# Side-chain swaps in a nanobody against a Bacillaceae nucleotidyltransferase domain-containing protein

Target protein: MAEVHHREAILSKISNILRENLGDKQVTVYLFGSWAKGNIHTSSDIDIAIDHKNLPNGFLYRIRAAFEESTIPYQIDAIDLPNVDENFRNKVFREGIQWDVCKSESPLRTKH

Starting nanobody, numbered sequentially along the chain: QVQLVESGGGLVQSGDSLRLSCTASGRIFRFAFMGWYRQAPGKRRELVADINVNGFTAYADSVKGRFTISRDNTKDTVYLQMNSLKPEDTAVYYCNAFKLAPVRYYWGKGTQVTVSS

All structures and binding outcomes here are model predictions, not measurements.

## Design 1: Y105->D

What Y105->D produces is far weaker predicted binding. The binder's Y105, in CDR3, lies against target V4 and E8 and hydrogen-bonds to R7 and the V4 backbone. Aspartate could pair with R7, but it gives up the ring and brings negative charge near E8. The model cannot place this variant reliably, and the starting nanobody remains the template.

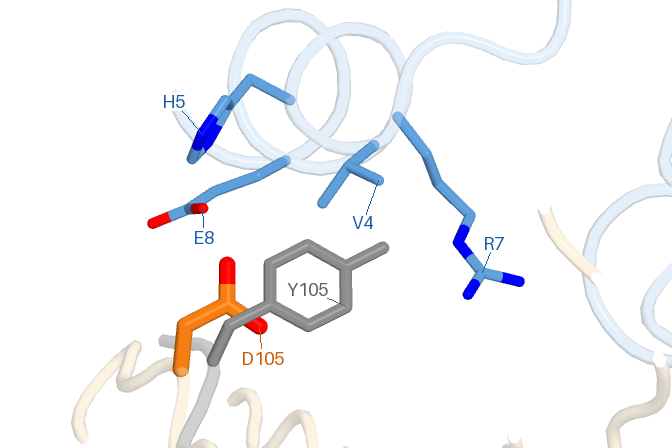
Y105->D laid onto the earlier pose near target V4, H5, R7 and E8, with the old side chain gray, the new one orange and target residues blue. In every panel, a dashed line is a polar contact in that particular model; the discussion ignores those that don't recur across predictions.

## Design 2: V53->R

The V53->R variant is predicted to bind much worse. In CDR2, the binder's V53 makes a hydrophobic contact with target I97. No dependable pose emerges, but a long, charged arginine plausibly suits that spot poorly.

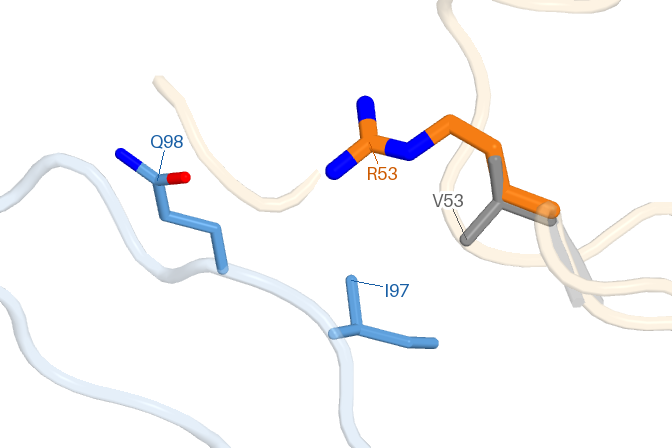
V53->R beside target I97 and Q98.

## Design 3: F33->A + V53->A + Y105->L

F33->A + V53->A + Y105->L leaves the modelled hold on the target far looser. The binder's F33, in CDR1, normally covers target R7, A36, K37, G38 and I97. All three swaps shrink contacting side chains, which may strip away too much surface. The pose is uncertain, and no one swap can be blamed.

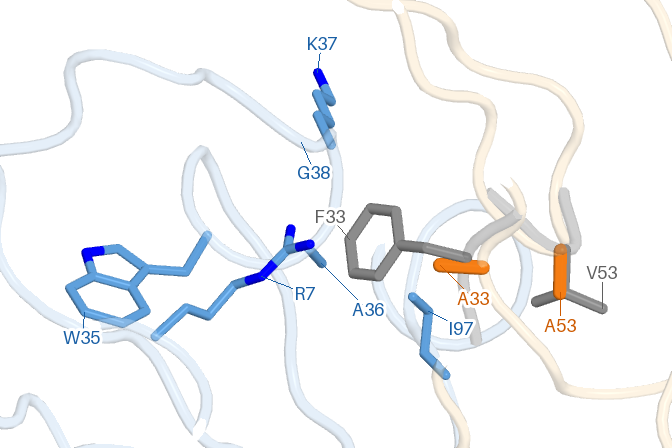
F33->A and V53->A laid onto the earlier pose, near target R7, A36, K37, G38 and I97.

## Design 4: D50->E + F56->M + L100->H

D50->E + F56->M + L100->H is expected to leave the binder attached far less tightly. In the template, D50 forms a salt bridge with target R7, F56 rests on target K37 and E95, and L100 nestles against target L31, I97 and W99. Polar histidine may suit that last, hydrophobic patch badly, though the swaps are untested separately and the pose is unresolved.

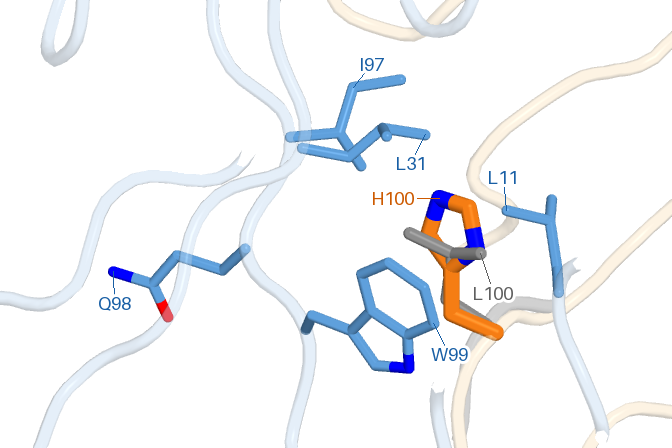
L100->H laid onto the earlier pose among target L11, L31, I97, Q98 and W99.

## Design 5: A58->N

Swapping in A58->N makes a stronger predicted binder. This CDR2 position keeps its contact with target G38, and the new amide adds a hydrogen bond to the target's K37 backbone. That bond may outweigh the loss of the binder's D50 salt bridge and of the F33 and N52 contacts with target I97. This design becomes the template.

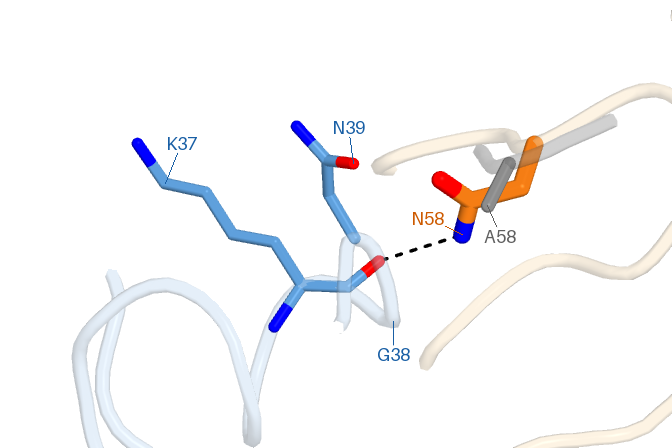
A58->N beside target K37, G38 and N39.

## Design 6: Y105->D

On the new template, Y105->D again produces far weaker predicted binding. The tyrosine still rests on target V4 and E8 and hydrogen-bonds to R7, while the aspartate variant has no trustworthy pose. The binder's N58 alone is apparently not enough to accommodate this swap.

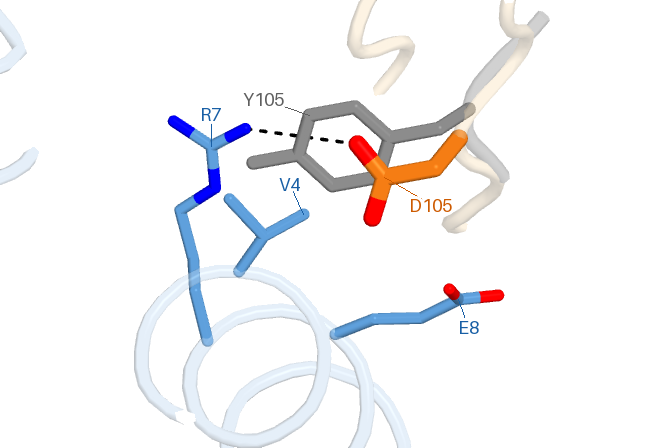
Y105->D near target V4, R7 and E8.

## Design 7: V103->F

The V103->F variant binds much worse in the model. Both side chains at this CDR3 position touch the target helix at E8, L11 and S12. The binder regains its D50 salt bridge and its F33 contact with target I97, and its F98 reaches target E8, but Y105 loses its hydrogen bond to target R7. The contacts do not explain so large a drop, though the ring may be too bulky here.

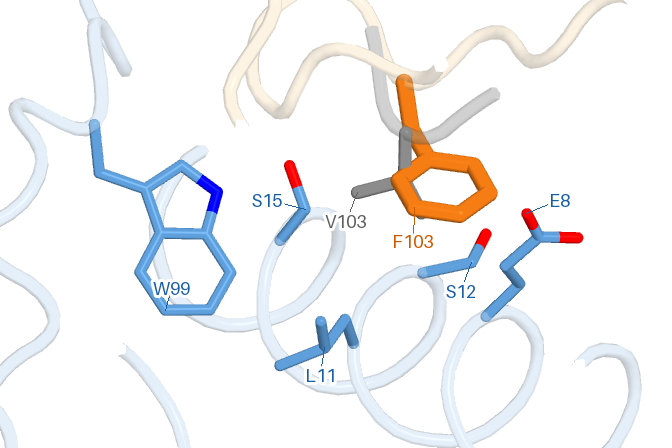
V103->F among target E8, L11, S12, S15 and W99.

## Design 8: F33->L

F33->L leaves the predicted hold far looser than the template's. The binder's ring lies across target A36, K37 and G38, and the leucine variant cannot be placed with confidence. Since leucine is also hydrophobic, the breadth and flatness of the ring may be what matters.

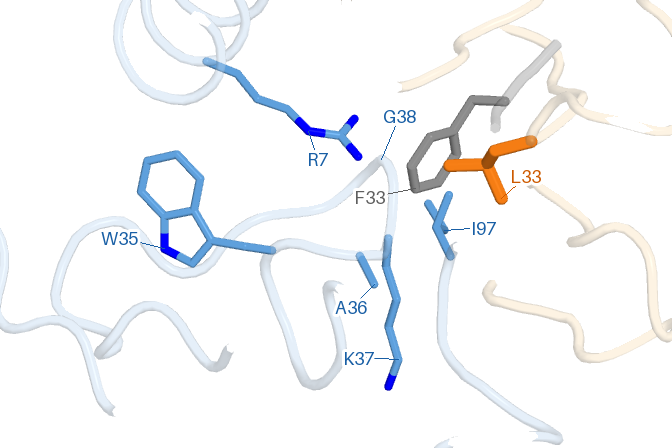
F33->L near target R7, W35, A36, K37, G38 and I97.

## Design 9: N52->R

N52->R is predicted to leave the binder much less tightly bound. The short N52 side chain in CDR2 hydrogen-bonds to the backbone of target A36. Arginine is probably too long to reproduce that geometry, although no reliable pose shows this.

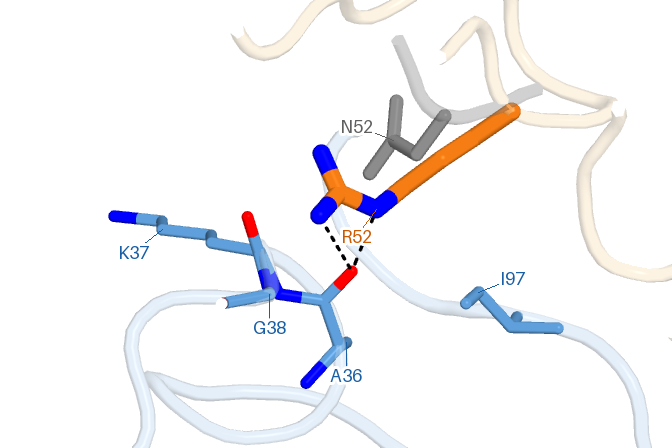
N52->R beside target A36, K37, G38 and I97.

## Design 10: P102->L

Swapping in P102->L gives a stronger binder in the model. Neither residue at this CDR3 position touches the target consistently. Elsewhere, the binder's A101 loses contact with target D100, and Y105 loses its hydrogen bond to target R7, so the contacts offer no explanation. Removing proline may let the loop settle differently. L102 joins N58 in the template.

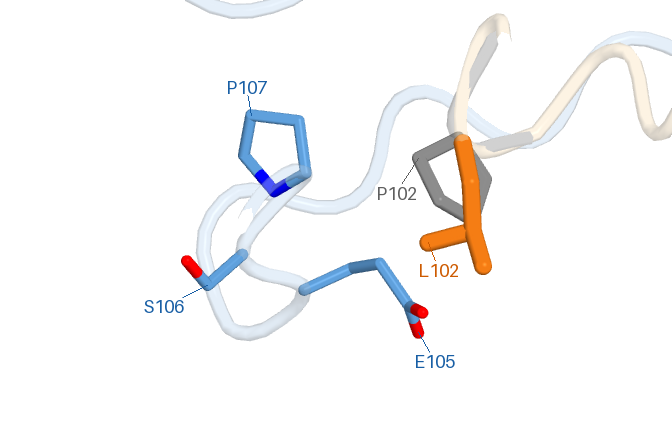
P102->L with target E105, S106 and P107.

## Design 11: N52->R + L102->I + V103->A

N52->R + L102->I + V103->A produces far weaker predicted binding. The pose is uncertain, but arginine again threatens the bond to target A36, and alanine offers less surface to target E8, L11 and S12. N52->R was damaging alone, so this says little about the other two swaps.

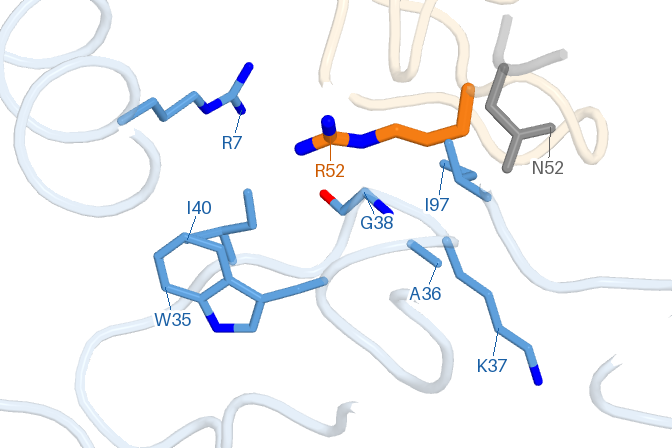
N52->R near target R7, A36, K37, G38 and I97.

## Design 12: D50->E + N54->L + R104->Y

The D50->E + N54->L + R104->Y variant is expected to bind worse. The longer E50 restores a salt bridge with target R7, which the binder's F33 and Y105 also engage again. However, L54 in CDR2 can only rest against target E95 and G96, whose backbones N54 hydrogen-bonded. The binder's N58 shifts its bond from target K37 to G38, and position 104 still only grazes target E8. Losing the N54 bonds is a plausible cause, though it is not isolated.

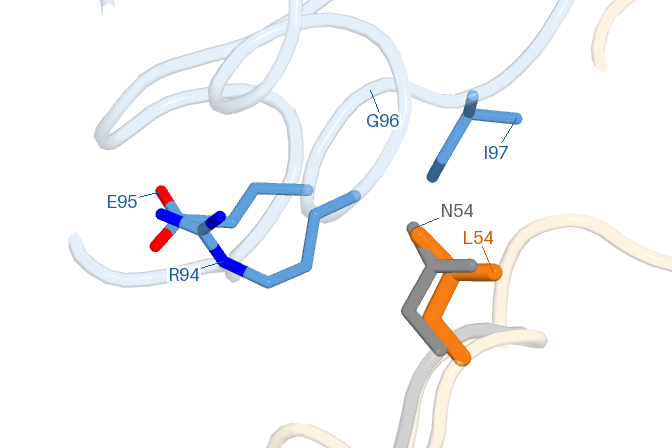
N54->L beside target R94, E95, G96 and I97.

## Design 13: F56->W + L100->D + Y105->A

F56->W + L100->D + Y105->A leaves the computed hold far looser. These swaps enlarge the ring on target K37 and E95, put charge into the target's L31, I97 and W99 patch, and remove the ring on target V4 and E8. Burying aspartate should be costly, but the pose is unreliable and any of the three could contribute.

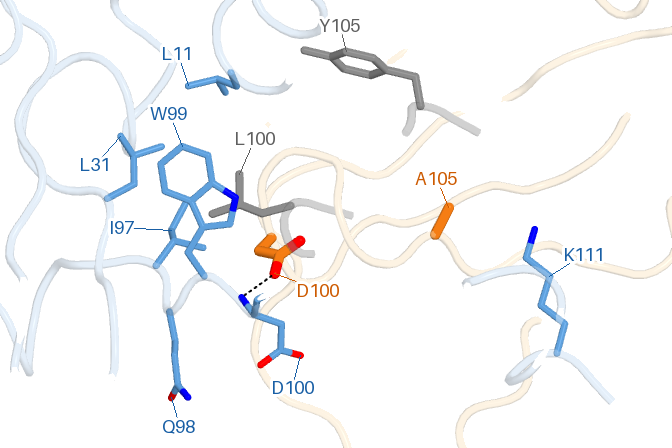
L100->D and Y105->A, with target residues including L11, L31, I97 and W99.

## Design 14: K99->S

K99->S is predicted to leave the binder more tightly bound. Neither side chain at this CDR3 position keeps a contact with the target, so any reason is indirect, perhaps a change in loop shape or overall charge. The template now carries N58, S99 and L102.

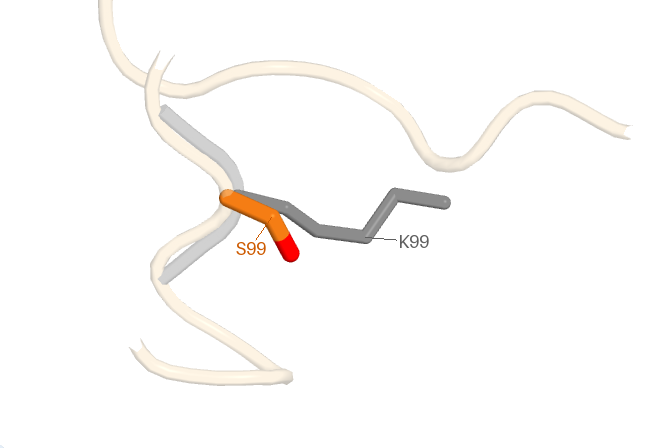
K99->S, with no target residue close enough to be drawn.

## Design 15: N58->A + S99->K + Y105->D

Swapping in N58->A + S99->K + Y105->D makes a weaker predicted binder. The first two swaps undo earlier gains, and A58 loses the bond to target K37. D105 now forms a salt bridge with target R7 and keeps a backbone hydrogen bond to target E8, despite their like charges, but no longer leans on V4. The binder's N96 and F98 also reach target R7, and F33 regains target I97. Only L102 separates this from design 1, suggesting that it helps the loop accommodate aspartate.

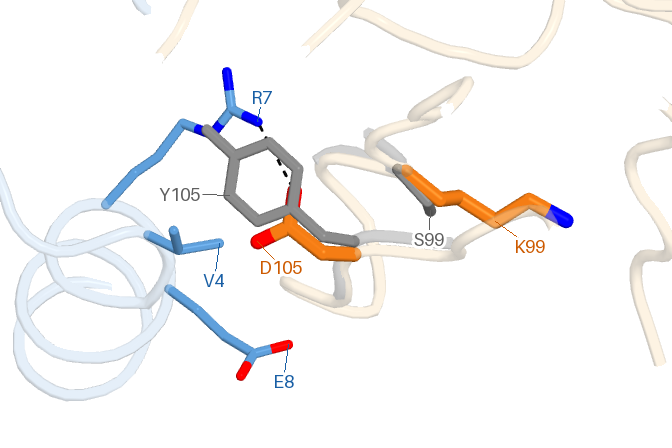
Y105->D and S99->K, with target V4, R7 and E8.

## Design 16: N52->G + N58->K + Y105->R

N52->G + N58->K + Y105->R produces far weaker binding in the model. It removes the amides that bond to the target backbone at A36 and K37, and introduces positive charges near target K37 and R7. Both lost bonds and repulsion could matter, but no dependable pose is available to check.

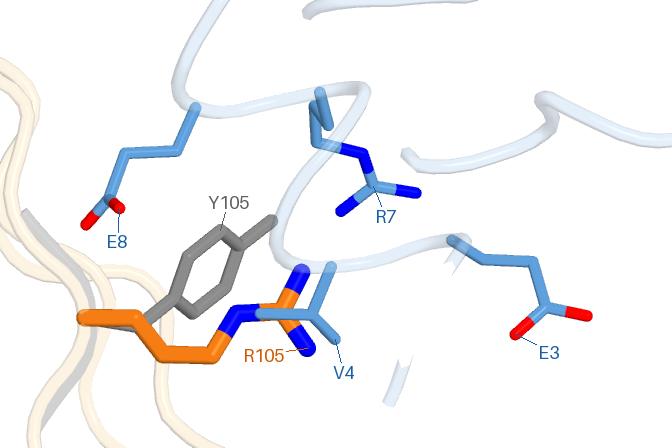
Y105->R laid onto the earlier pose near target E3, V4, R7 and E8.

## Design 17: F29->S + R104->K + Y105->D

The F29->S + R104->K + Y105->D variant is predicted to bind better. S29 in CDR1 just brushes target T110, which F29 did not steadily touch, and K104 grazes target E8 as arginine did. D105 keeps the tyrosine's contacts with target V4 and E8, including the backbone bond, and forms a salt bridge with R7 despite the nearby charge of E8. The binder's N96 hydrogen-bonds to that arginine and F98 rests against it. This network may explain the gain, but no swap can be credited alone. All three are kept.

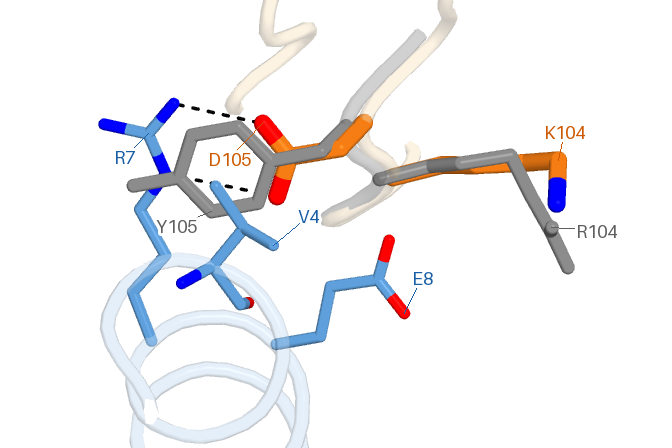
Y105->D and R104->K, with target V4, R7 and E8.

## The resulting nanobody

Design 17 is the best overall, with a confidently modelled interface and far stronger predicted binding than the start. It carries F29->S + A58->N + K99->S + P102->L + R104->K + Y105->D.

Final sequence: QVQLVESGGGLVQSGDSLRLSCTASGRISRFAFMGWYRQAPGKRRELVADINVNGFTNYADSVKGRFTISRDNTKDTVYLQMNSLKPEDTAVYYCNAFSLALVKDYWGKGTQVTVSS

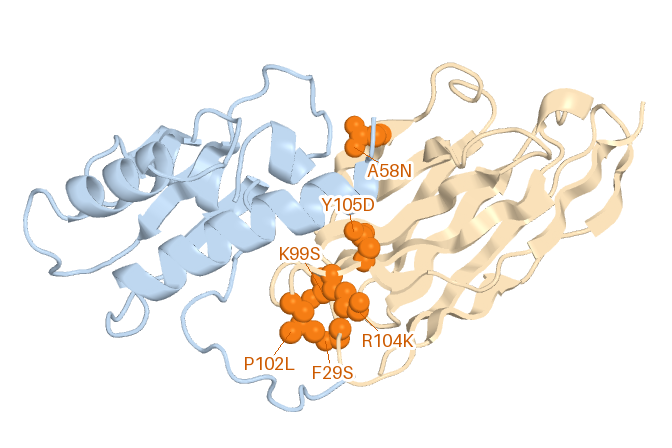
The final complex, with the target pale blue, the binder pale orange and the changed side chains as orange spheres.

## What this target wants

The predictions favor short amides at binder positions 52, 54 and 58, bonding to the target backbone at A36, E95 and G96, and K37 respectively. They also favor hydrophobic side chains of the right shape: the F33 ring over target A36 to G38, compact V53 on target I97, L100 in the target's L31, I97 and W99 patch, and V103 against the helix. The binder's Y37 and W107 cover target V4 and F56 rests on target K37, though none was tested alone.

At binder position 105, tyrosine serves in the earlier templates. Aspartate, paired with target R7, appears in a winning design only alongside the other five swaps. Serine at 99 and leucine at 102 help predicted binding without steady contact.

The predictions argue against arginine at binder positions 52 or 53, a smaller side chain at 33 and a bulky ring at 103. Less certainly, they disfavor polar or charged residues at 100 and the loss of the amide at 54.